# Mutating an antibody against a Bacteroidota carrier domain

The target is a carrier domain-containing protein from Bacteroidota.

Target sequence: MERKEIMAELEKIFAEALQEEQVTLTDETTAADVEGWDSVSNMIIISEVEKHFGLKLKLREIIRMKNVGALCDLIVEKTNK

Starting antibody Fv, numbered sequentially along each chain: VH: QVQLVQSGAEVKKPGASVKVSCKASGYTFTSYKIHWVRQAPGQGLEWMGYIRPNSGGTSYHQNFKDRVTMTRDTSISTAYMELSRLRSDDTAVYYCARLRLGLDPDPNSGIWGQGTTVTVSS VL: DIVMSQSPSSLSASVGDRVTITCKSSQSLVYKFINIDFLAWYQQKPGKSPKLLIYWASTRQSGVPDRFSGSGSGTDFTLTISSLQPEDFATYYCQQYKRRYTFGQGTKLEIK

Here is the predicted structure of the unmutated complex.
């Protein structure tokens, strides 16, 4: 799955979880950049990413994610093996 | 302290435009949408739209889409709402507000500016 | 738009009374992923900006007295004031924040 396509699916997941009409994400996007992205919604977003892409994120991977780019990198890695 | 401080009252003639400012303090301005809500005399609250200060992206209610422009200046943490082609029924108090409450809202959620009275008369 | 309808439009009551205000939405306000509702209640006194009382349909905002309570789920919501105080005479609005933010038309609470 191409990185661009993964980012588009992430935008849909974020929008639904955050109750937004749309969300625009970049590799540099952090929780501080997105209204409503808090500790509770983060857990929901991670769960939906795991379901949508059919993957599992380890606690260490979740804790170390600094931005959306890091999440996207993990998805690419776990879906392109 | 989170505050939204608005510009002063305006008196306008029909056909003119008005631009109301909303200066934010006490929080990271770019992290939260600024909403605009108006209230005509003796009437309820009417949501007009919002701006995302980080991107400048907007969403307008269809009743205002053709006449409203929302902007911001991040260097002075200020949002603006401009309403053009004013009519007498645009006479109202105009509020800026943070309306998003999130899943884990902080104590400053639901903060409103003091309101700006705009009177449109010939 | 999600249409919000309040009832009654106005009511008169005495200090110490228990009052109930209802709000109905045209669509479910339930959050898909956990069991909460995106419904808020605001109090507005003449000449003042609205003040948030309740969010998630039933959670009191910090500093709001215990006599204010919210209930309901889905499309039907209720604000209850268990024992009216003189300072509670105001107009009350429900508001949905699930999508595009709309307000009920308001309920004016007057002293009898």
């Amino acid at each position: 799955m191409e990185r661009k396509e993964i980012m588009a699916e992430l935008e849909k997941i974020f929008a639904e979880a955050l109750q937004e009409e749309q969300v625009t994400l970049t590799d540099e996007t952090t929780a501080a950049d997105v209204e409503g992205w808090d500790s509770v919604s983060n857990m929901i977003i991670i769960s939906e990413v795991e379901k949508h892409f059919g993957l599992k994120l380890k606690l260490r991977e979740i804790i170390r994610m600094k931005n959306v780019g890091a999440l996207c990198d993990l998805i690419v890695e776990k879906t392109n093996k | 302290q989170v505050q939204l401080v608005q510009s002063g009252a305006e008196v306008k003639k029909p056909g003119a435009s008005v631009k109301v400012s909303c200066k934010a303090s006490g929080y990271t301005f770019t992290s939260y949408k600024i909403h605009w809500v108006r209230q005509a005399p003796g009437q309820g609250l009417e949501w007009m739209g919002y701006i995302r200060p980080n991107s400048g992206g907007t969403s307008y209610h269809q009743n205002f889409k053709d006449r409203v422009t929302m902007t911001r200046d991040t260097s002075i943490s200020t949002a603006y709402m401009e309403l053009s082609r004013l009519r007498s029924d645009d006479t109202a108090v105009y509020y800026c507000a943070r309306l998003r409450l999130g899943l884990d809202p902080d104590p400053n959620s639901g903060i409103w500016g003091q309101g700006t009275t705009v009177t449109v008369s010939s | 738009d999600i249409v919000m309808s309040q009832s009654p439009s106005s009511l008169s009551a005495s200090v110490g009374d228990r009052v109930t205000i209802t709000c109905k939405s045209s669509q479910s306000l339930v959050y898909k992923f956990i069991n909460i509702d995106f419904l808020a209640w605001y109090q507005q006194k003449p000449g003042k900006s609205p003040k948030l009382l309740i969010y998630w349909a039933s959670t009191r905002q910090s500093g709001v007295p215990d006599r204010f309570s919210g209930s309901g789920s889905g499309t039907d919501f209720t604000l209850t004031i268990s024992s009216l105080q003189p300072e509670d005479f105001a107009t009350y609005y429900c508001q949905q924040y699930k999508r595009r933010y709309t307000f009920g038309q308001g309920t004016k609470l007057e002293i009898k």

All structures and binding effects here are computed predictions, not measurements.

## 1. Heavy-chain p.Tyr32His

Heavy-chain Tyr32 rests against target Glu35. Would binding suffer with histidine there?

No, it is predicted to hold steady. Histidine only grazes Glu35, and heavy-chain Ser31 loses a hydrogen bond, so neither contact seems essential. The starting design remains our template, the best so far.

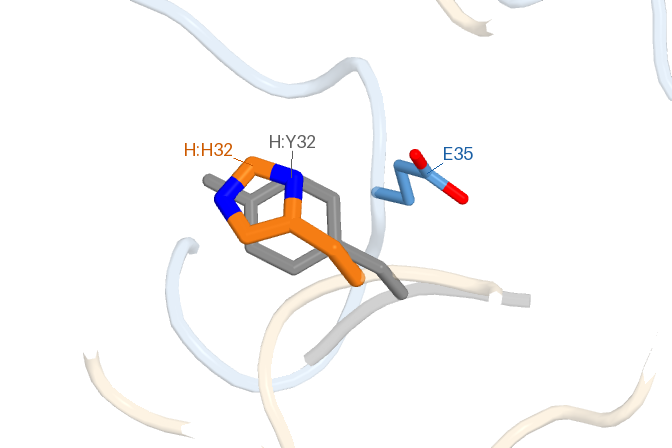
Heavy-chain p.Tyr32His beside target Glu35, with the old side chain gray, the new orange and target residues blue. Throughout, dashed lines are the polar contacts of just the one model drawn; the text counts only contacts that most of the models share.

## 2. Light-chain p.Phe33Leu

Light-chain Phe33 lies across target Glu16, Ala17, Ile44 and Glu48. Is leucine better, worse or equivalent?

Far worse in predicted binding, with no reliable bound structure. Leucine is also hydrophobic, but probably cannot cover this helical patch as a flat ring does.

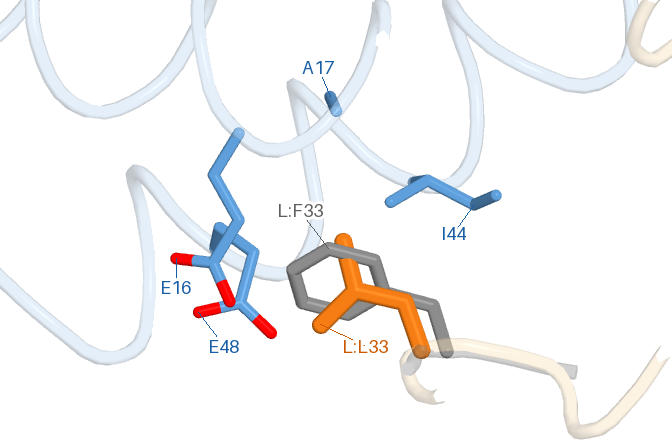
Light-chain p.Phe33Leu with target Glu16, Ala17, Ile44 and Glu48.

## 3. Heavy-chain p.Tyr32His + p.Arg52Leu + light-chain p.Tyr31His + p.Arg100Gly

Heavy-chain Arg52 and light-chain Arg100 form salt bridges with target Glu20 and Glu21, respectively. Heavy-chain Tyr32 touches target Glu35, and light-chain Tyr31 meets target Ala17, Gln19 and Ile44. Would you agree that this mutant binds better?

The prediction disagrees: it binds worse. Its placement is uncertain, but removing two positive charges facing an acidic loop is a plausible cost.

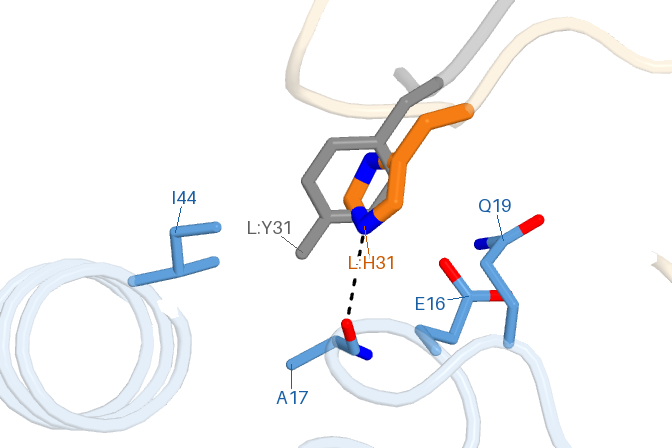
Light-chain p.Tyr31His with target Ala17, Gln19 and Ile44.

## 4. Heavy-chain p.Tyr32Arg + p.Arg100Asn

Both original residues touch target Glu35. Heavy-chain Arg100 also pairs with target Glu20, hydrogen-bonds to Leu18's backbone and rests on Gly36. Would replacing them hurt?

Yes, predicted binding suffers. No dependable structure emerges, but the added arginine apparently cannot replace the lost one.

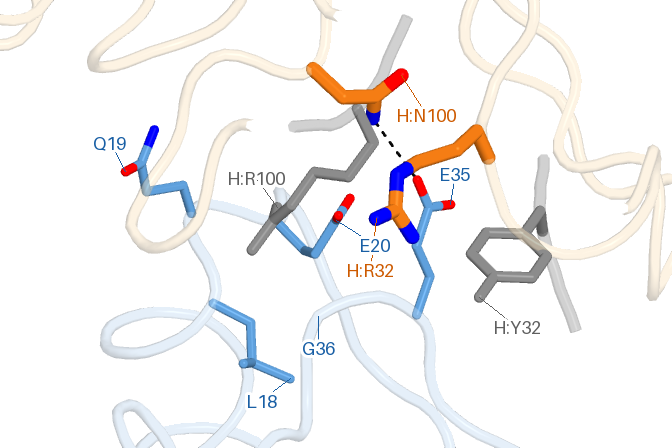
Heavy-chain p.Tyr32Arg + p.Arg100Asn with target Leu18, Glu20 and Glu35.

## 5. Heavy-chain p.Tyr32His + p.Arg52Tyr

Heavy-chain Tyr32 leans on target Glu35, while heavy-chain Arg52 pairs with target Glu20. Is this mutant a better, worse or equivalent binder?

Better, as modelled, and it becomes the template. Tyr52 lies against target Asp33 and Glu35, hydrogen-bonding to their backbones, and His32 bonds to Glu35. Meanwhile, heavy-chain Ser31 and Asn54 lose hydrogen bonds, and heavy-chain Asp104 sits near the like charge of target Asp38. Since His32 alone changed little, Tyr52 probably drives the gain, perhaps with its help.

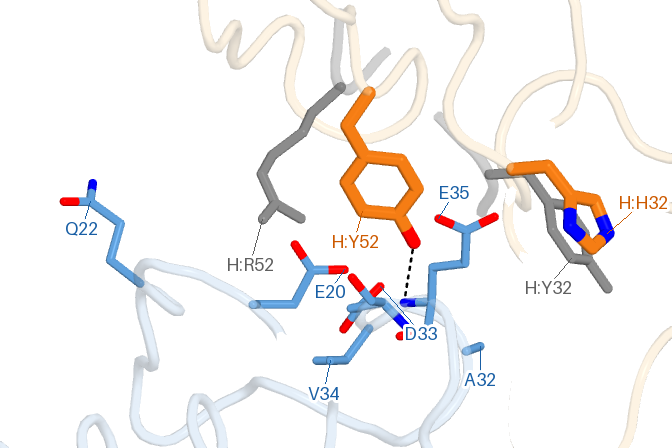
Heavy-chain p.Tyr32His + p.Arg52Tyr with target Glu20, Asp33 and Glu35.

## 6. Heavy-chain p.Tyr50Glu + p.Arg100Asn + p.Gly102Leu + light-chain p.Phe38Ile

Heavy-chain Tyr50 grazes target Glu20, the partner of heavy-chain Arg100. Heavy-chain Gly102 has no lasting contact, and light-chain Phe38 touches target Gln19. Is it fair to expect tighter binding?

No, computed binding is worse, and the antibody shifts. Leu102 reaches Gln19, but Ile38 hardly does, Asn100 disengages, and Glu50 puts negative charge beside Glu20. Trading attraction for repulsion likely contributes.

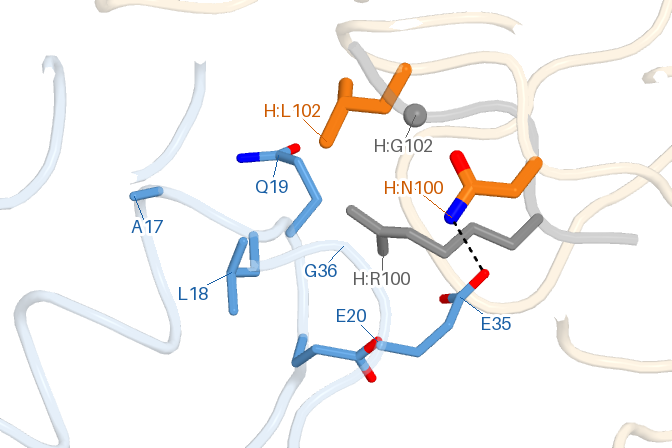
Heavy-chain p.Arg100Asn + p.Gly102Leu with target Leu18, Gln19 and Glu20.

## 7. Heavy-chain p.Ser31Val + p.Arg100Asn + light-chain p.Lys32Tyr + p.Phe33Trp

Heavy-chain Ser31 brushes target Glu35, and light-chain Phe33 covers the helical patch. Heavy-chain Arg100 and light-chain Lys32 pair with target Glu20 and Glu16, respectively. Would these mutations cost binding?

Yes, the predicted loss is large, with no trustworthy structure. Removing two salt bridges may explain it, though we cannot separate the mutations.

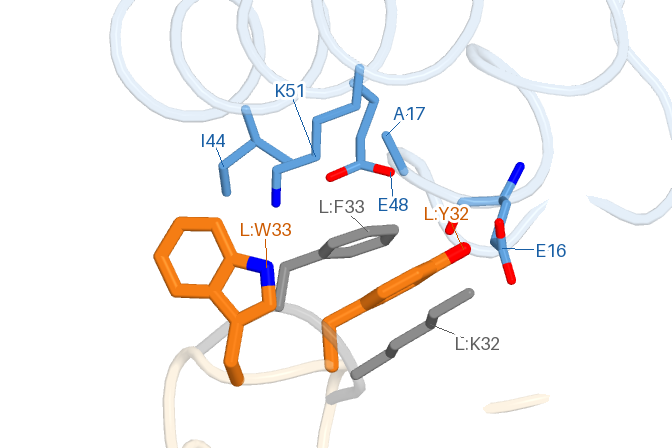
Light-chain p.Lys32Tyr + p.Phe33Trp, overlaid on the template's pose, with target Glu16, Ile44 and Glu48.

## 8. Heavy-chain p.Ser31Leu + light-chain p.Lys32Tyr

Again the serine skims target Glu35 and the lysine pairs with target Glu16. With heavy-chain Arg100 retained, does binding rise, fall or stay level?

It is predicted to fall sharply, leaving the binding position unclear. The lost charge, the bulkier leucine or both could be responsible.

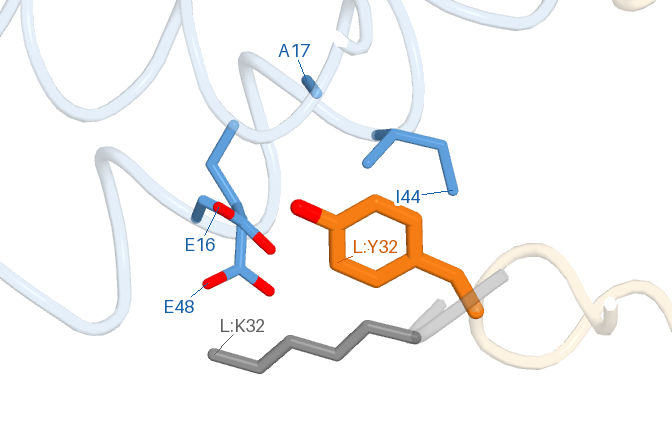
Light-chain p.Lys32Tyr with target Glu16 and Ala17.

## 9. Heavy-chain p.Tyr52Leu + light-chain p.Phe33Trp + p.Phe38Tyr + p.Arg100Glu

Heavy-chain Tyr52 holds target Asp33 and Glu35. Light-chain Phe33, Phe38 and Arg100 meet the target's helical patch, Gln19 and Glu21, respectively. Suppose someone calls this mutant better: do you agree?

The prediction says it binds worse. Trp33 and Tyr38 keep their positions' contacts, and Trp33 adds a hydrogen bond to target Glu48. However, Leu52 and Glu100 find no stable partner, and heavy-chain Arg100 loses its salt bridge. Those losses probably dominate.

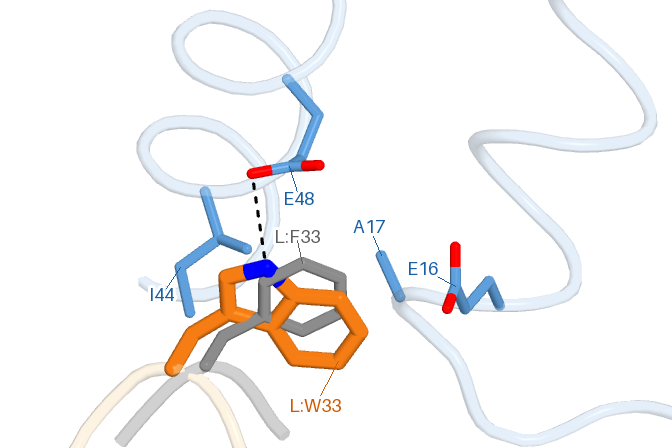
Light-chain p.Phe33Trp with target Glu16, Ala17, Ile44 and Glu48.

## 10. Heavy-chain p.Arg100Trp

Heavy-chain Arg100 reaches target Leu18, Glu20, Glu35 and Gly36. Would binding suffer with tryptophan instead?

Yes, severely, according to the prediction, and no convincing complex forms. A rigid, neutral ring presumably cannot reproduce arginine's salt bridge and its reach to the backbone.

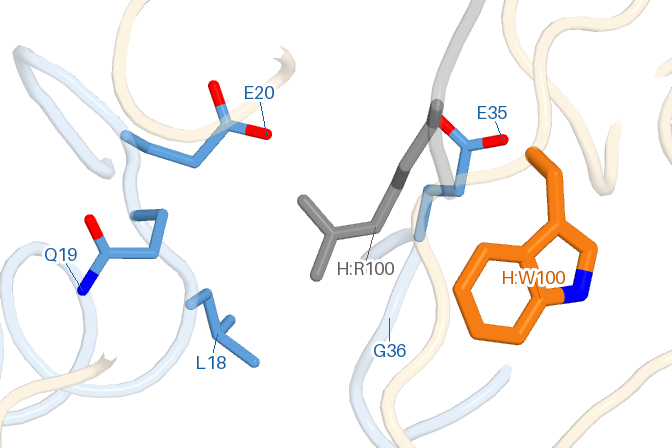
Heavy-chain p.Arg100Trp with target Leu18, Glu20, Glu35 and Gly36.

## 11. Heavy-chain p.Asp104Asn + light-chain p.Arg100Tyr

Heavy-chain Asp104 faces the like charge of target Asp38, while light-chain Arg100 pairs with target Glu21. Is neutralizing both better, worse or equivalent?

Worse, as computed. Asn104 hydrogen-bonds to Asp38 and Tyr100 to Glu21, whose salt bridge passes to light-chain Arg99. But heavy-chain Tyr52 and Arg100 lose their previous bonds to the target backbone, which may outweigh the new contacts.

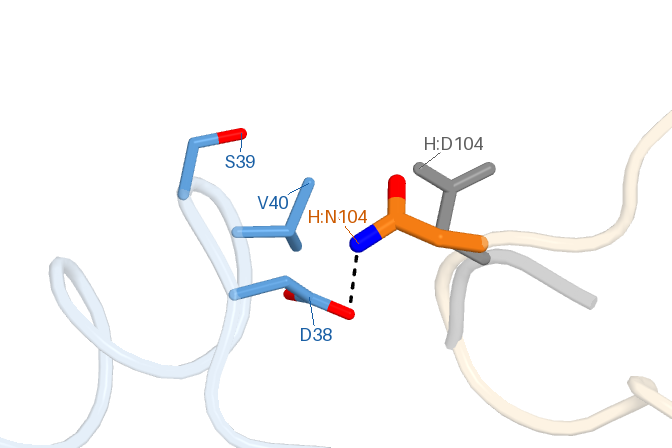
Heavy-chain p.Asp104Asn with target Asp38, Ser39 and Val40.

## 12. Heavy-chain p.Asp104Ser

The template still has heavy-chain Asp104 beside target Asp38. Would you accept that serine binds better?

Yes, the prediction agrees, and this becomes the template. Ser104 nestles against Asp38 and hydrogen-bonds to it, likely turning repulsion into attraction.

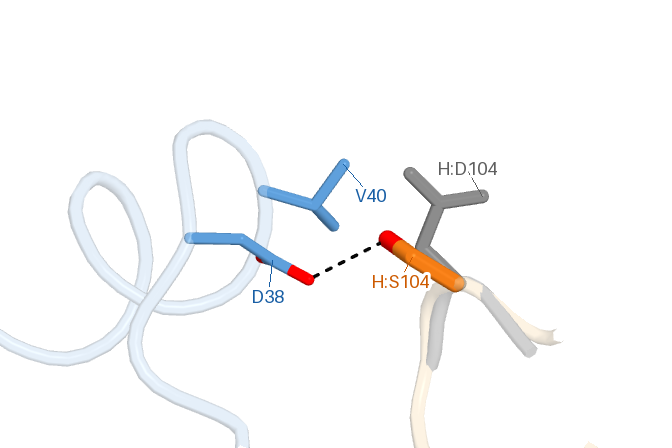
Heavy-chain p.Asp104Ser with target Asp38 and Val40.

## 13. Heavy-chain p.Ser55Asn + p.Leu101Ile + p.Gly102Lys + light-chain p.Phe38Leu

These heavy-chain residues make no lasting target contact, while light-chain Phe38 rests on target Gln19. Would changing them all hurt?

No, predicted binding improves, and all four mutations join the template. Leu38 keeps the Gln19 contact, Lys102 grazes target Asp38, and heavy-chain Asn54 gains a hydrogen bond to target Asp33. Asn55 and Ile101 remain unengaged. Added positive charge may help, but the contacts single out no mutation.

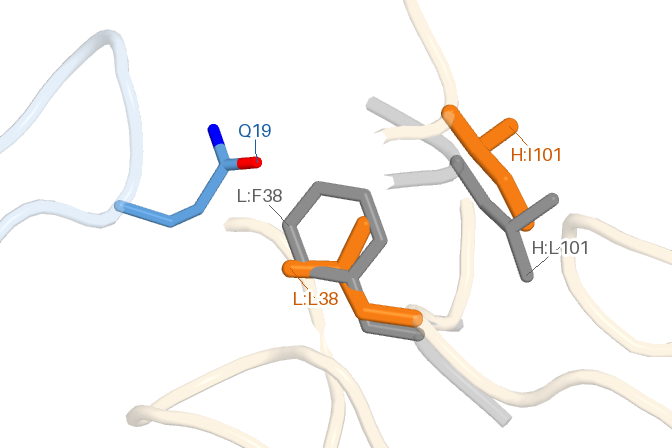
Heavy-chain p.Leu101Ile + light-chain p.Phe38Leu with target Gln19.

## 14. Heavy-chain p.Lys33Arg + light-chain p.Leu38Tyr

Heavy-chain Lys33 forms salt bridges with target Glu20 and Glu35, and light-chain Leu38 touches target Gln19. Should we expect stronger, weaker or similar binding?

Weaker, as modelled. Both replacements keep those contacts, yet heavy-chain Tyr52 loses packing against target Asp33, and light-chain Tyr31 against Gln19. The larger side chains may nudge their neighbors.

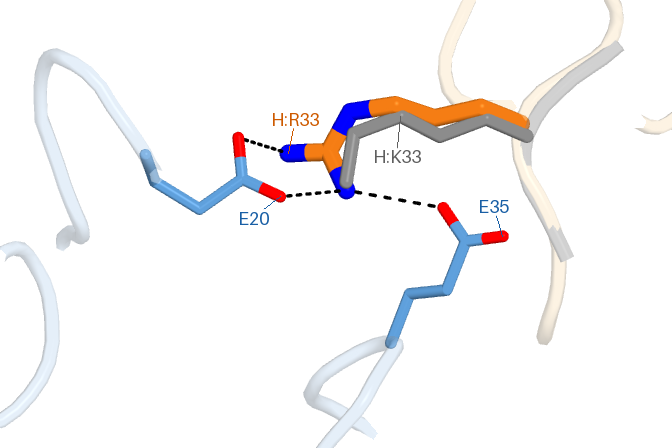
Heavy-chain p.Lys33Arg with target Glu20 and Glu35.

## 15. Heavy-chain p.Tyr52Phe + p.Lys102Leu + light-chain p.Tyr31His + p.Leu38His

Heavy-chain Tyr52 now bonds to the backbone of target Asp33, Val34 and Glu35, and heavy-chain Lys102 skims target Asp38. Light-chain Tyr31 and Leu38 share target Gln19, the tyrosine also reaching target Ala17 and Ile44. Can we call this mutant an improvement?

No, it is predicted to bind worse. Phe52 keeps its packing but, lacking a hydroxyl, loses the hydrogen bonds. Leu102 makes only glancing contact, His38 retains Gln19, His31 misses Ile44, and light-chain Lys32 loses its salt bridge. Several losses probably add up.

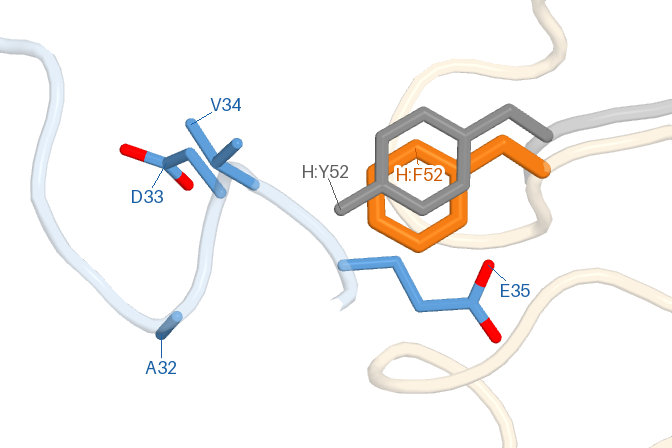
Heavy-chain p.Tyr52Phe with target Asp33, Val34 and Glu35.

## What does this target want?

The best design is mutant 13, carrying heavy-chain p.Tyr32His + p.Arg52Tyr + p.Ser55Asn + p.Leu101Ile + p.Gly102Lys + p.Asp104Ser + light-chain p.Phe38Leu. It is predicted to bind far better than the start, with moderate confidence in its interface.

Final sequence: VH: QVQLVQSGAEVKKPGASVKVSCKASGYTFTSHKIHWVRQAPGQGLEWMGYIYPNNGGTSYHQNFKDRVTMTRDTSISTAYMELSRLRSDDTAVYYCARLRIKLSPDPNSGIWGQGTTVTVSS VL: DIVMSQSPSSLSASVGDRVTITCKSSQSLVYKFINIDLLAWYQQKPGKSPKLLIYWASTRQSGVPDRFSGSGSGTDFTLTISSLQPEDFATYYCQQYKRRYTFGQGTKLEIK

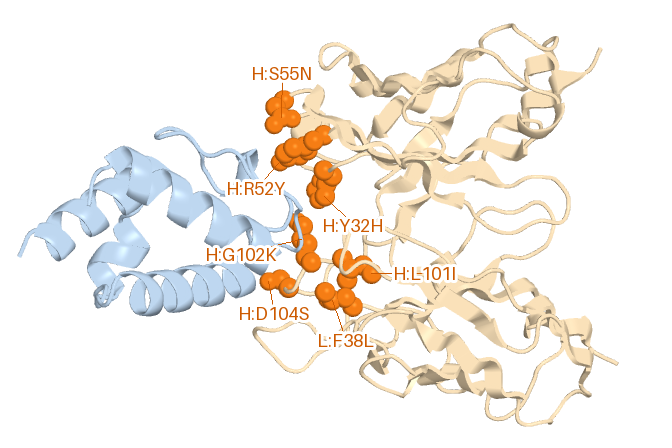
The final complex, with the target pale blue, the antibody pale orange and mutated side chains as orange spheres.

The predictions favor positive charges facing the target's glutamates: heavy-chain Lys33 and Arg100 around Glu20 and Glu35, light-chain Lys32 at Glu16, and light-chain Arg100 at Glu21. They favor aromatic light-chain Tyr31 and Phe33 over target Ala17 and Ile44, and hydroxyls on heavy-chain Tyr52 and Ser104 for hydrogen bonding. Heavy-chain Leu103, never varied, covers target Val40 and Ser41.

Single mutations argue against leucine at light-chain 33, tryptophan at heavy-chain 100 and aspartate at heavy-chain 104. Combined mutations warn, less certainly, against adding acids near the target's own, enlarging residues that already fit, and surrendering salt bridges without a good replacement contact.